# Side-chain substitutions in a minibinder for dihydrofolate reductase

The target is dihydrofolate reductase from Bacillota.

Target sequence: MKAIVAVNRKWSIGKDGKLLYSLPGDMRFFRETTRNKTVIMGRKTLDSFPEGKPLKNRVNIVISRGNDDRDVIWVRTPADAVKASSDYADTFLIGGSCIYEQLIDFCDEAYVTMIEDNFEGDSFFPNLDERENWELSEKSDAFCENGLTYRFCKYKNNHPKEL

Starting binder sequence: QRKTVNEVYREVSKGVDFDNMSDKDIEAYIKRMKKAFKKNLKSKGDKKQMKKMLYMQFEVLSEEAEKLIEEL

Predicted starting complex, target first:
């Protein structure tokens, strides 16, 4: 299981229920990386998609206490999401902050787009530079879009948790 | 009355068959979205949300379509 996220230097991902950034290169990387894969998200993340619809060409696993008629795999707990993901080789955590916090240590890698900006939001991804067992393993050249510099980073977890 | 991003998105998307759009159909759709967005006097936060929704709606975007989204 892997995570995919865009953060800034404060490890912020959002404010007031909205993402901080919408960079074309990062959105393209997200689409290409997760296409035909499995994604795990909270209900609020699903609801943020256009018309609240699941991502096409992906297996969508949604963590929620309640379900509805949307064409997704509903699970009630993070533990059940991890169990369901065992049926799929290429699973990505896609948010939000609560889901990342609960499941990040079950991931063996994290694809982190690091944006050179210092805006402090109210939603965060765990700071992997300060987290036990996590280390930066890869770092791309810089890209610049919309006046923001960013890099695609990969972090490795040396001791992924198991259920 | 000022509309939300979701209301504008829903209005422009009514009756659209997203599964059968050519690159030109997608470009035309994005142009309609830009016009509707501009009419409703959207904030910087609304622009970011609209761009996100457009990028998430389509699995593949031509370079021209991405350029049109970024001109919001």
């Amino acid at each position: 299981m892997k995570a995919i996220v865009a953060v800034n230097r404060k490890w912020s991902i959002g404010k007031d229920g909205k993402l901080l950034y919408s960079l074309p290169g990062d959105m393209r990387f997200f689409r290409e990386t997760t296409r035909n894969k499995t994604v795990i998200m909270g209900r609020k993340t699903l609801d943020s998609f256009p018309e609240g619809k699941p991502l096409k060409n992906r297996v969508n696993i949604v963590i929620s206490r309640g379900n509805d008629d949307r064409d997704v795999i509903w699970v009630r707990t993070p533990a059940d999401a991890v169990k369901a993901s065992s049926d799929y080789a290429d699973t990505f955590l896609i948010g939000g902050s609560c889901i990342y916090e609960q499941l990040i240590d079950f991931c063996d890698e994290a694809y982190v787009t690091m944006i050179e900006d210092n805006f402090e939001g109210d939603s965060f991804f765990p700071n992997l530079d300060e987290r036990e067992n996590w280390e930066l393993s890869e770092k791309s050249d810089a890209f610049c879009e919309n006046g923001l510099t960013y890099r695609f980073c990969k972090y490795k977890n040396n001791h992924p948790k198991e259920l | 009355q000022r509309k939300t991003v979701n209301e504008v998105y829903r209005e422009v998307s009514k009756g659209v068959d997203f599964d059968n759009m050519s690159d030109k159909d997608i470009e035309a759709y994005i142009k309609r979205m830009k016009k509707a967005f501009k009419k409703n006097l959207k904030s910087k936060g609304d622009k970011k949300q609209m761009k996100k929704m457009l990028y998430m709606q389509f699995e593949v975007l031509s370079e021209e379509a991405e350029k049109l989204i970024e001109e919001l």

All structures and binding effects described here come from computation, not from experiment.

## The binder's helix 3 and the loop that follows

Step 1 introduces V60->D, and predicted affinity increases. The starting binder has no reliable placement on the target, whereas the variant docks with its loop residue D60 in a salt bridge to target R35. An acidic side chain plausibly suits this arginine's surroundings better than a hydrophobic one. The variant becomes the reference, the best design so far, from which each new variant is made and against which it is judged.

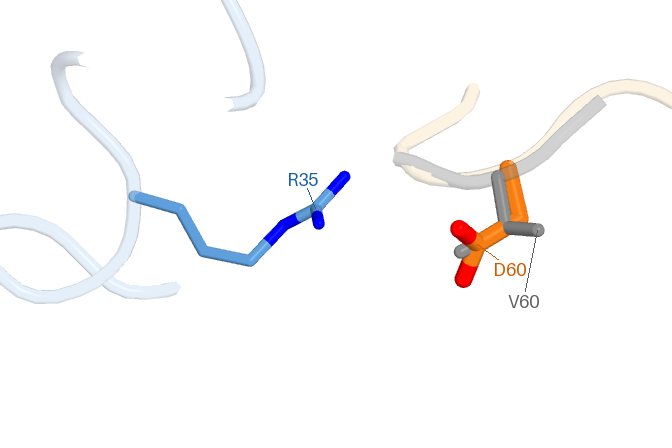
V60->D beside target R35, with the old side chain in gray, the new one in orange and target residues in blue. Here and below, any dashes link polar atoms that lie close in one sampled model; the discussion ignores those that don't recur across predictions.

In step 2, Y55->F is predicted to impair binding severely. Binder Y55, in helix 3, rests against target P24 and M27, and its backbone hydrogen-bonds to target R31. With phenylalanine, the binder can no longer be placed with confidence. Only the hydroxyl is removed, which suggests that it matters, although the contacts reveal no partner for it.

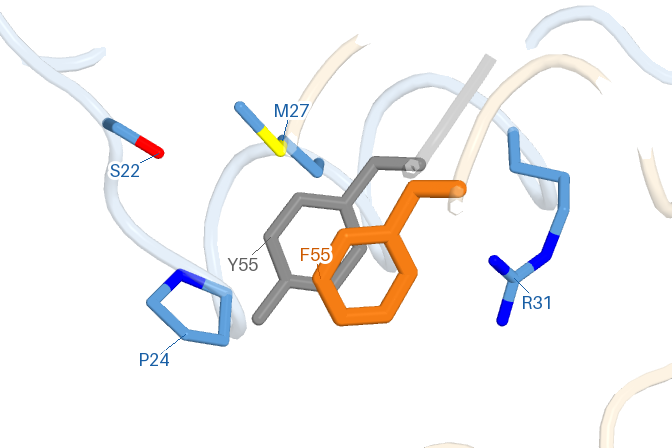
Y55->F with target S22, P24, M27 and R31.

The K48->I variant of step 3 is predicted to bind more tightly. In helix 3, the lysine hydrogen-bonds to the backbone of target L20, while isoleucine lies against target L20 and Y21. This hydrophobic stretch of target loop seems to reward nonpolar packing more than a polar bond. I48 joins the reference.

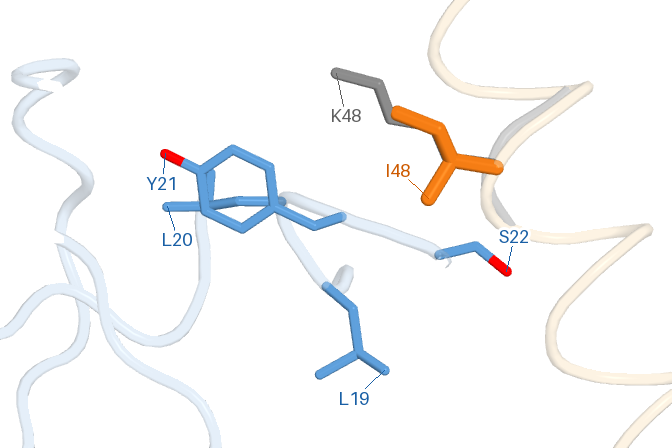
K48->I with target L19, L20, Y21 and S22.

Step 4 tests E59->R, and predicted affinity decreases sharply. The binder's loop residue E59 forms salt bridges with target R35 and R58, and its backbone hydrogen-bonds to R35. The arginine variant has no dependable bound arrangement, probably because the target arginines repel its positive charge.

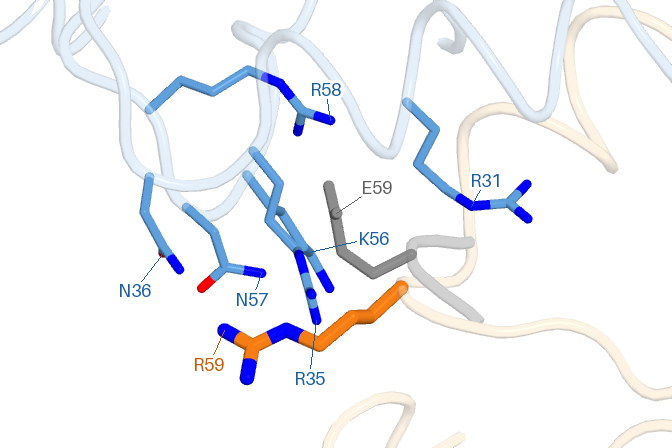
E59->R with target R31, R35, N36, K56, N57 and R58.

With E59->Q in step 5, predicted affinity is about the same. Glutamine keeps the backbone bond to target R35, packs against that residue and hydrogen-bonds to target R58. A neutral polar side chain can apparently stand in for the salt bridges. The reference retains E59.

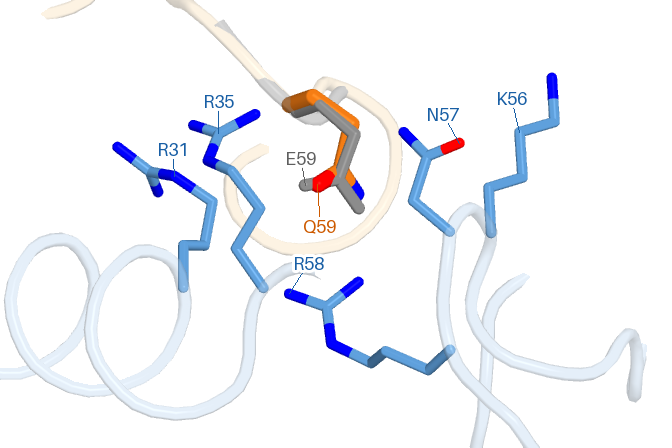
E59->Q with target R31, R35, K56, N57 and R58.

Step 6, Y55->M, is expected to give a much weaker binder. Methionine contacts target P24 and M27 as tyrosine does, and even shows the backbone bond to target R31 that the current reference lacks. These contacts do not explain the loss, though methionine, like phenylalanine, has no hydroxyl.

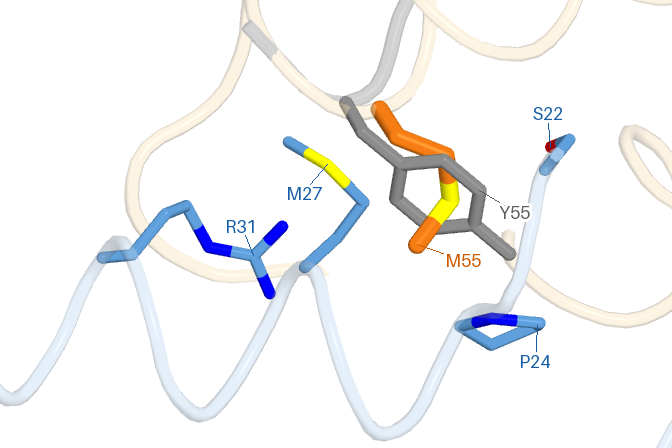
Y55->M with target S22, P24, M27 and R31.

Predicted affinity is lower after F58->Y in step 7. Either ring at this binder loop position only grazes target R31, so the contacts leave the cost of the added hydroxyl unexplained.

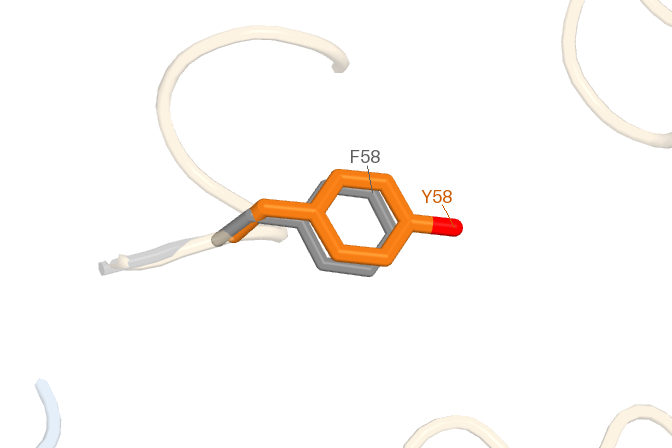
F58->Y, with no target residue near enough to draw.

In step 8, K52->F is predicted to improve binding. The helix 3 lysine touches target L19 and hydrogen-bonds to target S48, whereas phenylalanine nestles against target L19, M27, S48 and F49. The ring likely fits this largely hydrophobic patch better than a charged chain does. Elsewhere, binder Q57 gains contact with target P50, and binder M56 loses target F49. F52 is carried forward.

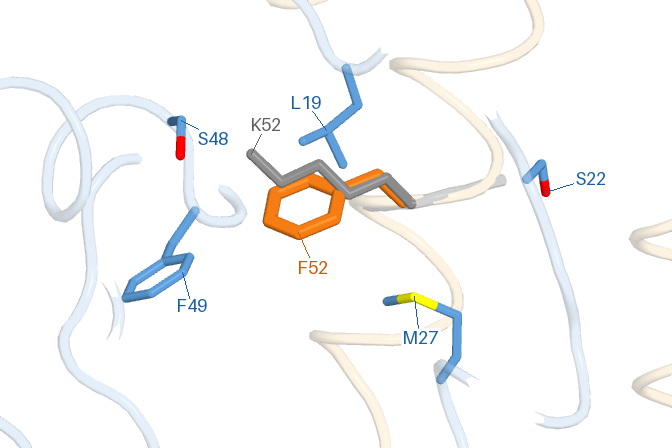
K52->F with target L19, S22, M27, S48 and F49.

The M53->I variant of step 9 is predicted to bind more weakly. Both side chains reach target P50 from helix 3, but neighboring F52 loses target M27 and S48, while binder M56 and E59 gain packing against target F49 and R35, respectively. The β-branched isoleucine may shift the helix enough to unsettle F52.

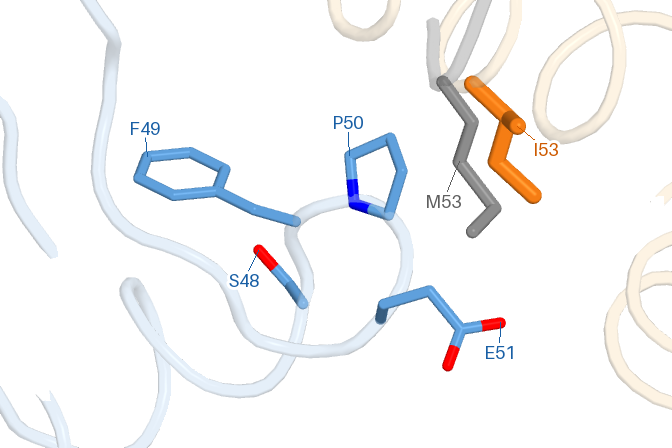
M53->I with target S48, F49, P50 and E51.

## The binder's helices 2, 4 and 1

Step 10 makes F37->V, and predicted affinity increases greatly. Neither side chain at this helix 2 position keeps a lasting contact with the target, so the effect is presumably indirect. Binder Q49 now packs against target K18 and hydrogen-bonds to the backbone of target S48. Binder M56 trades target M27 for F49, and binder Q57 leaves target P50. The smaller residue may let helix 3 settle differently against the target. V37 enters the reference.

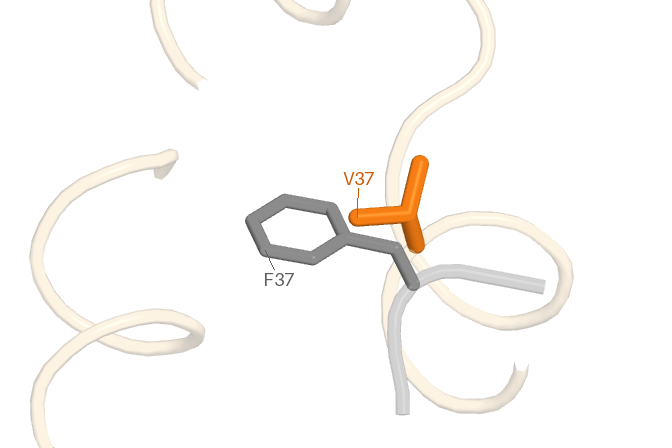
F37->V, with no target residue near enough to draw.

E70->K, in step 11, is predicted to impair binding. From helix 4, the glutamate hydrogen-bonds to target S22 and N146 and lies against target P24, while lysine merely brushes N146. Binder I48 gains target S22, but binder Q49 and M56 lose target K18 and F49, respectively. Lysine's charged amine cannot accept hydrogen bonds as a carboxylate does, which may account for the loss.

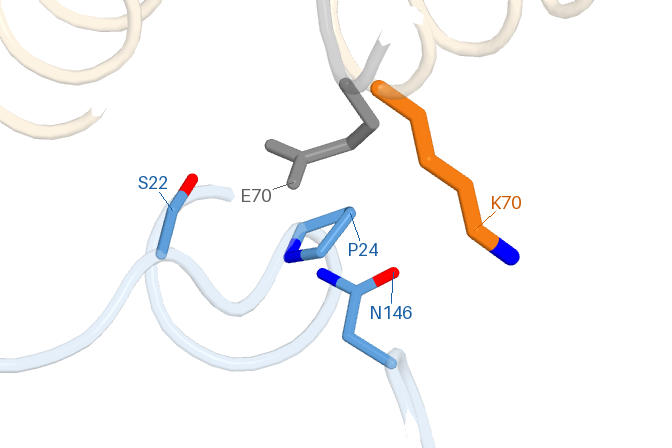
E70->K with target S22, P24 and N146.

Step 12, Y9->F, leaves predicted affinity essentially unchanged. Both rings reach from helix 1 to target P50 and E51, and binder Q57 regains P50 in the variant. This hydroxyl appears dispensable, unlike that of binder Y55. The reference keeps Y9.

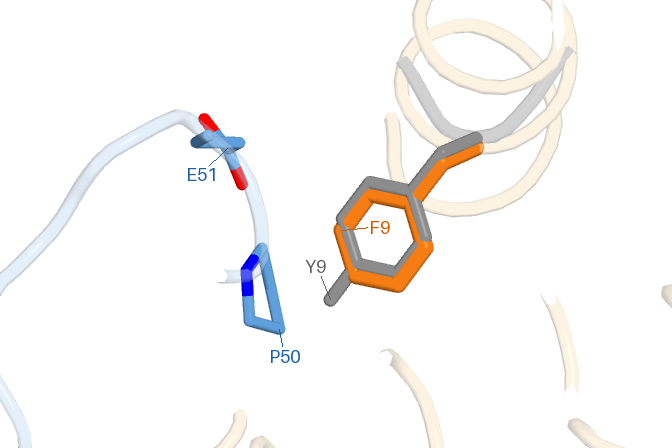
Y9->F with target P50 and E51.

## The target's hydrophobic patch and nearby arginines

With F52->L in step 13, predicted affinity decreases. Leucine keeps target L19 and M27 and adds S22, but no longer reaches S48 or F49. Binder Q49 moves its hydrogen bond from the backbone of target S48 to that of L19, binder I48 loses target L19, and binder E70 loses its bond to target S22. Hydrophobicity alone seems insufficient, and spanning the patch probably takes the larger ring.

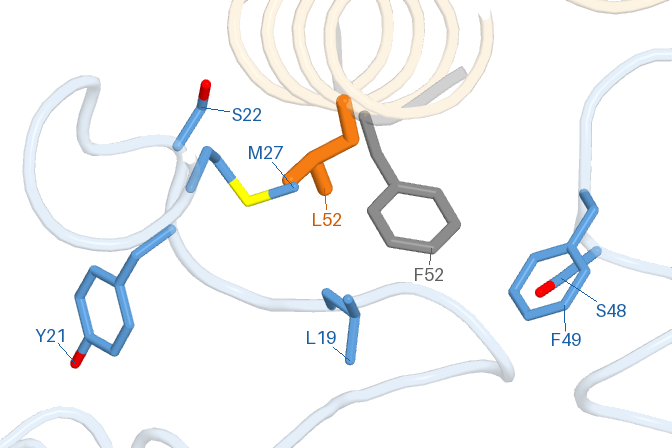
F52->L with target L19, Y21, S22, M27, S48 and F49.

The D60->E variant of step 14 is predicted to bind about as tightly as the reference. The salt bridge to target R35 gives way to a glancing contact. The gain in step 1 may therefore owe more to nearby negative charge, or to removing valine, than to that particular bridge. D60 stays.

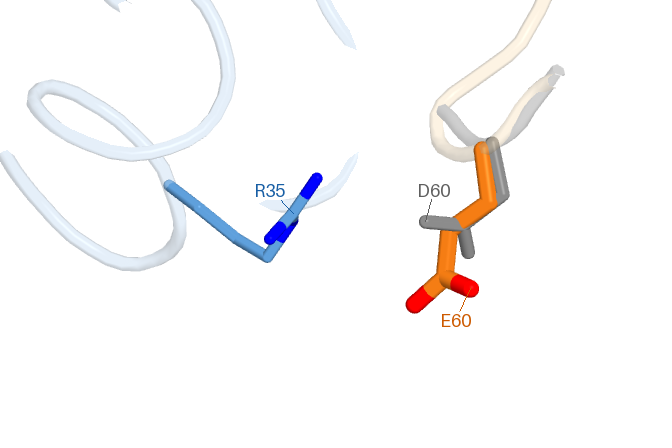
D60->E with target R35.

Step 15 tries I48->N, and predicted affinity is far lower. In the current reference, isoleucine sits against target L19 and Y21. Asparagine hydrogen-bonds to the backbone of target L19 and L20 and touches Y21 and S22, while binder Q49, F52 and M56 lose target K18, S48 and F49, respectively. As with lysine, polar bonds here appear to be a poor replacement for nonpolar packing.

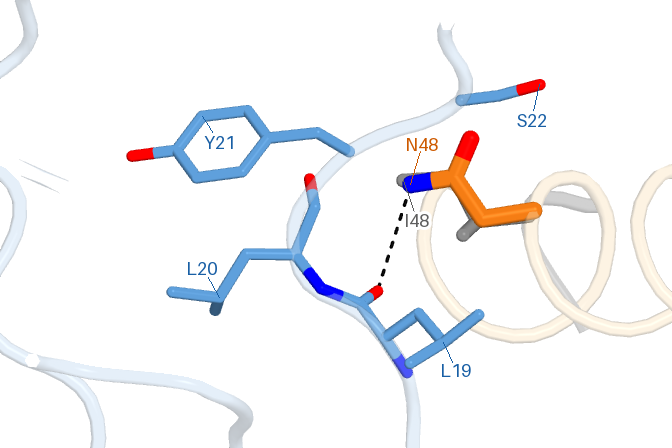
I48->N with target L19, L20, Y21 and S22.

In step 16, the Y55->Q variant is expected to be a weaker binder. Glutamine retains target M27 and the backbone bond to target R31, and its side chain also bonds to R31, but it loses target P24. Binder M56 shifts from target F49 and L55 to R31, and binder Q49 loses target K18. The penalty is milder than those for phenylalanine and methionine, albeit against a different reference, hinting that a polar tip supplies part of what tyrosine offers.

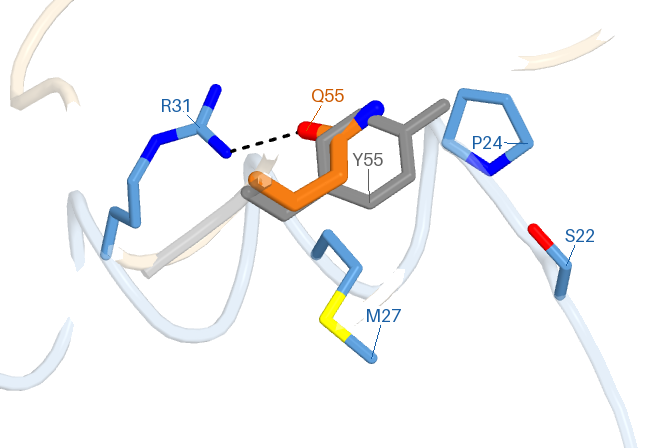
Y55->Q with target S22, P24, M27 and R31.

Predicted affinity hardly changes with E66->T in step 17. The helix 4 glutamate lies along target R28 and forms salt bridges with R28 and R31. Threonine touches target P24 instead, and binder Y55 loses its backbone bond to R31. These bridges may add little because pairing charges also costs them their interactions with water. E66 remains in the reference.

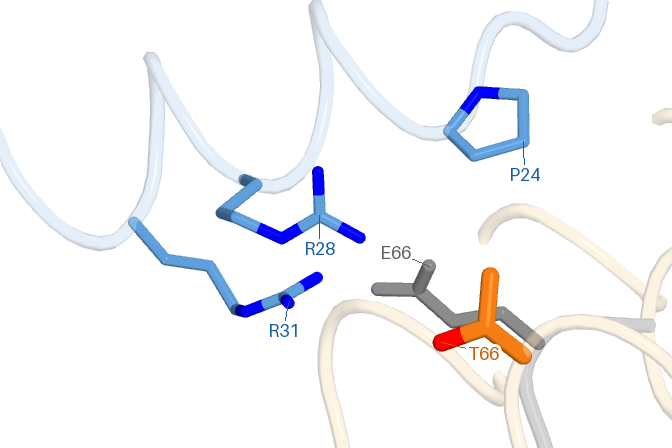
E66->T with target P24, R28 and R31.

Step 18 introduces I48->F, and the variant is predicted to bind much more weakly. The ring touches target L20 and S22 in addition to isoleucine's partners, L19 and Y21, but its neighbors rearrange. Binder Q49 loses target K18, binder K51 moves from target S22 to M27, binder F52 exchanges target S48 for F30, and binder M56 gains target R31. The bulky ring probably pushes helix 3 out of position, so broader contact need not mean a better fit.

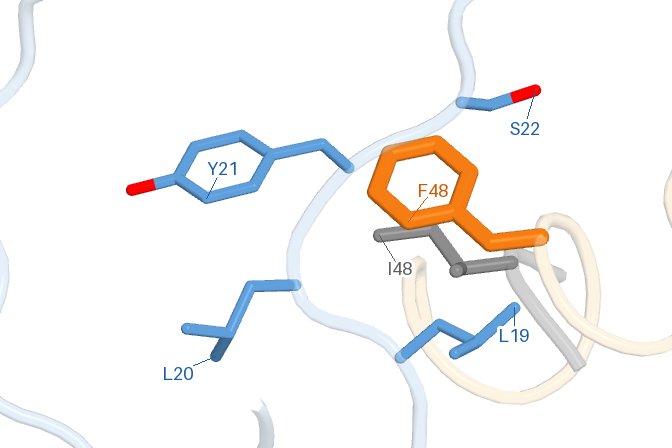
I48->F with target L19, L20, Y21 and S22.

## The whole interface

The best design in the series is the reference from step 10, which carries F37->V/K48->I/K52->F/V60->D. It is predicted to bind far more tightly than the starting binder, and its interface is modelled with confidence.

Final binder sequence: QRKTVNEVYREVSKGVDFDNMSDKDIEAYIKRMKKAVKKNLKSKGDKIQMKFMLYMQFEDLSEEAEKLIEEL

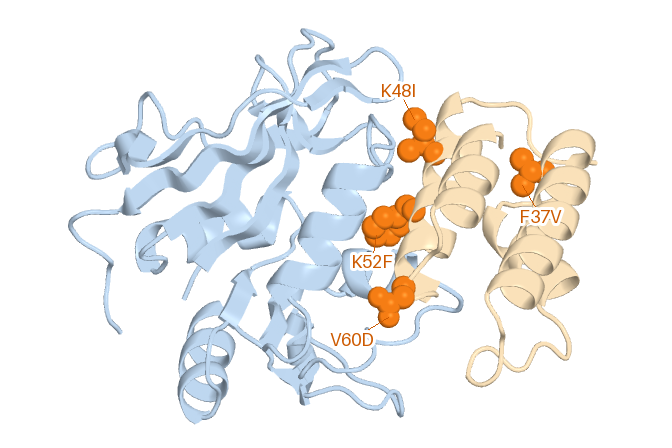
The final complex, with the target in pale blue, the binder in pale orange and the side chains that differ from the start as orange spheres.

The predictions favor a binder whose helix 3 lays well-fitted nonpolar side chains across target L19, Y21, P24, M27, F49 and P50. On the binder, that means a medium-sized aliphatic residue at 48, an aromatic ring at 52, methionine over isoleucine at 53, and tyrosine at 55. Away from the contact surface, they strongly prefer valine to phenylalanine at 37.

Around this center, they favor glutamate or glutamine at binder position 59, facing target R35 and R58, an acidic residue at binder position 60, and glutamate at binder position 70, facing target S22 and N146. Binder positions 9 and 66 tolerate the substitutions tested. The binder features predicted to impair binding are positive charge at 59 or 70, a polar or bulky residue at 48, lysine or leucine at 52, tyrosine at 58, and every tested replacement of Y55.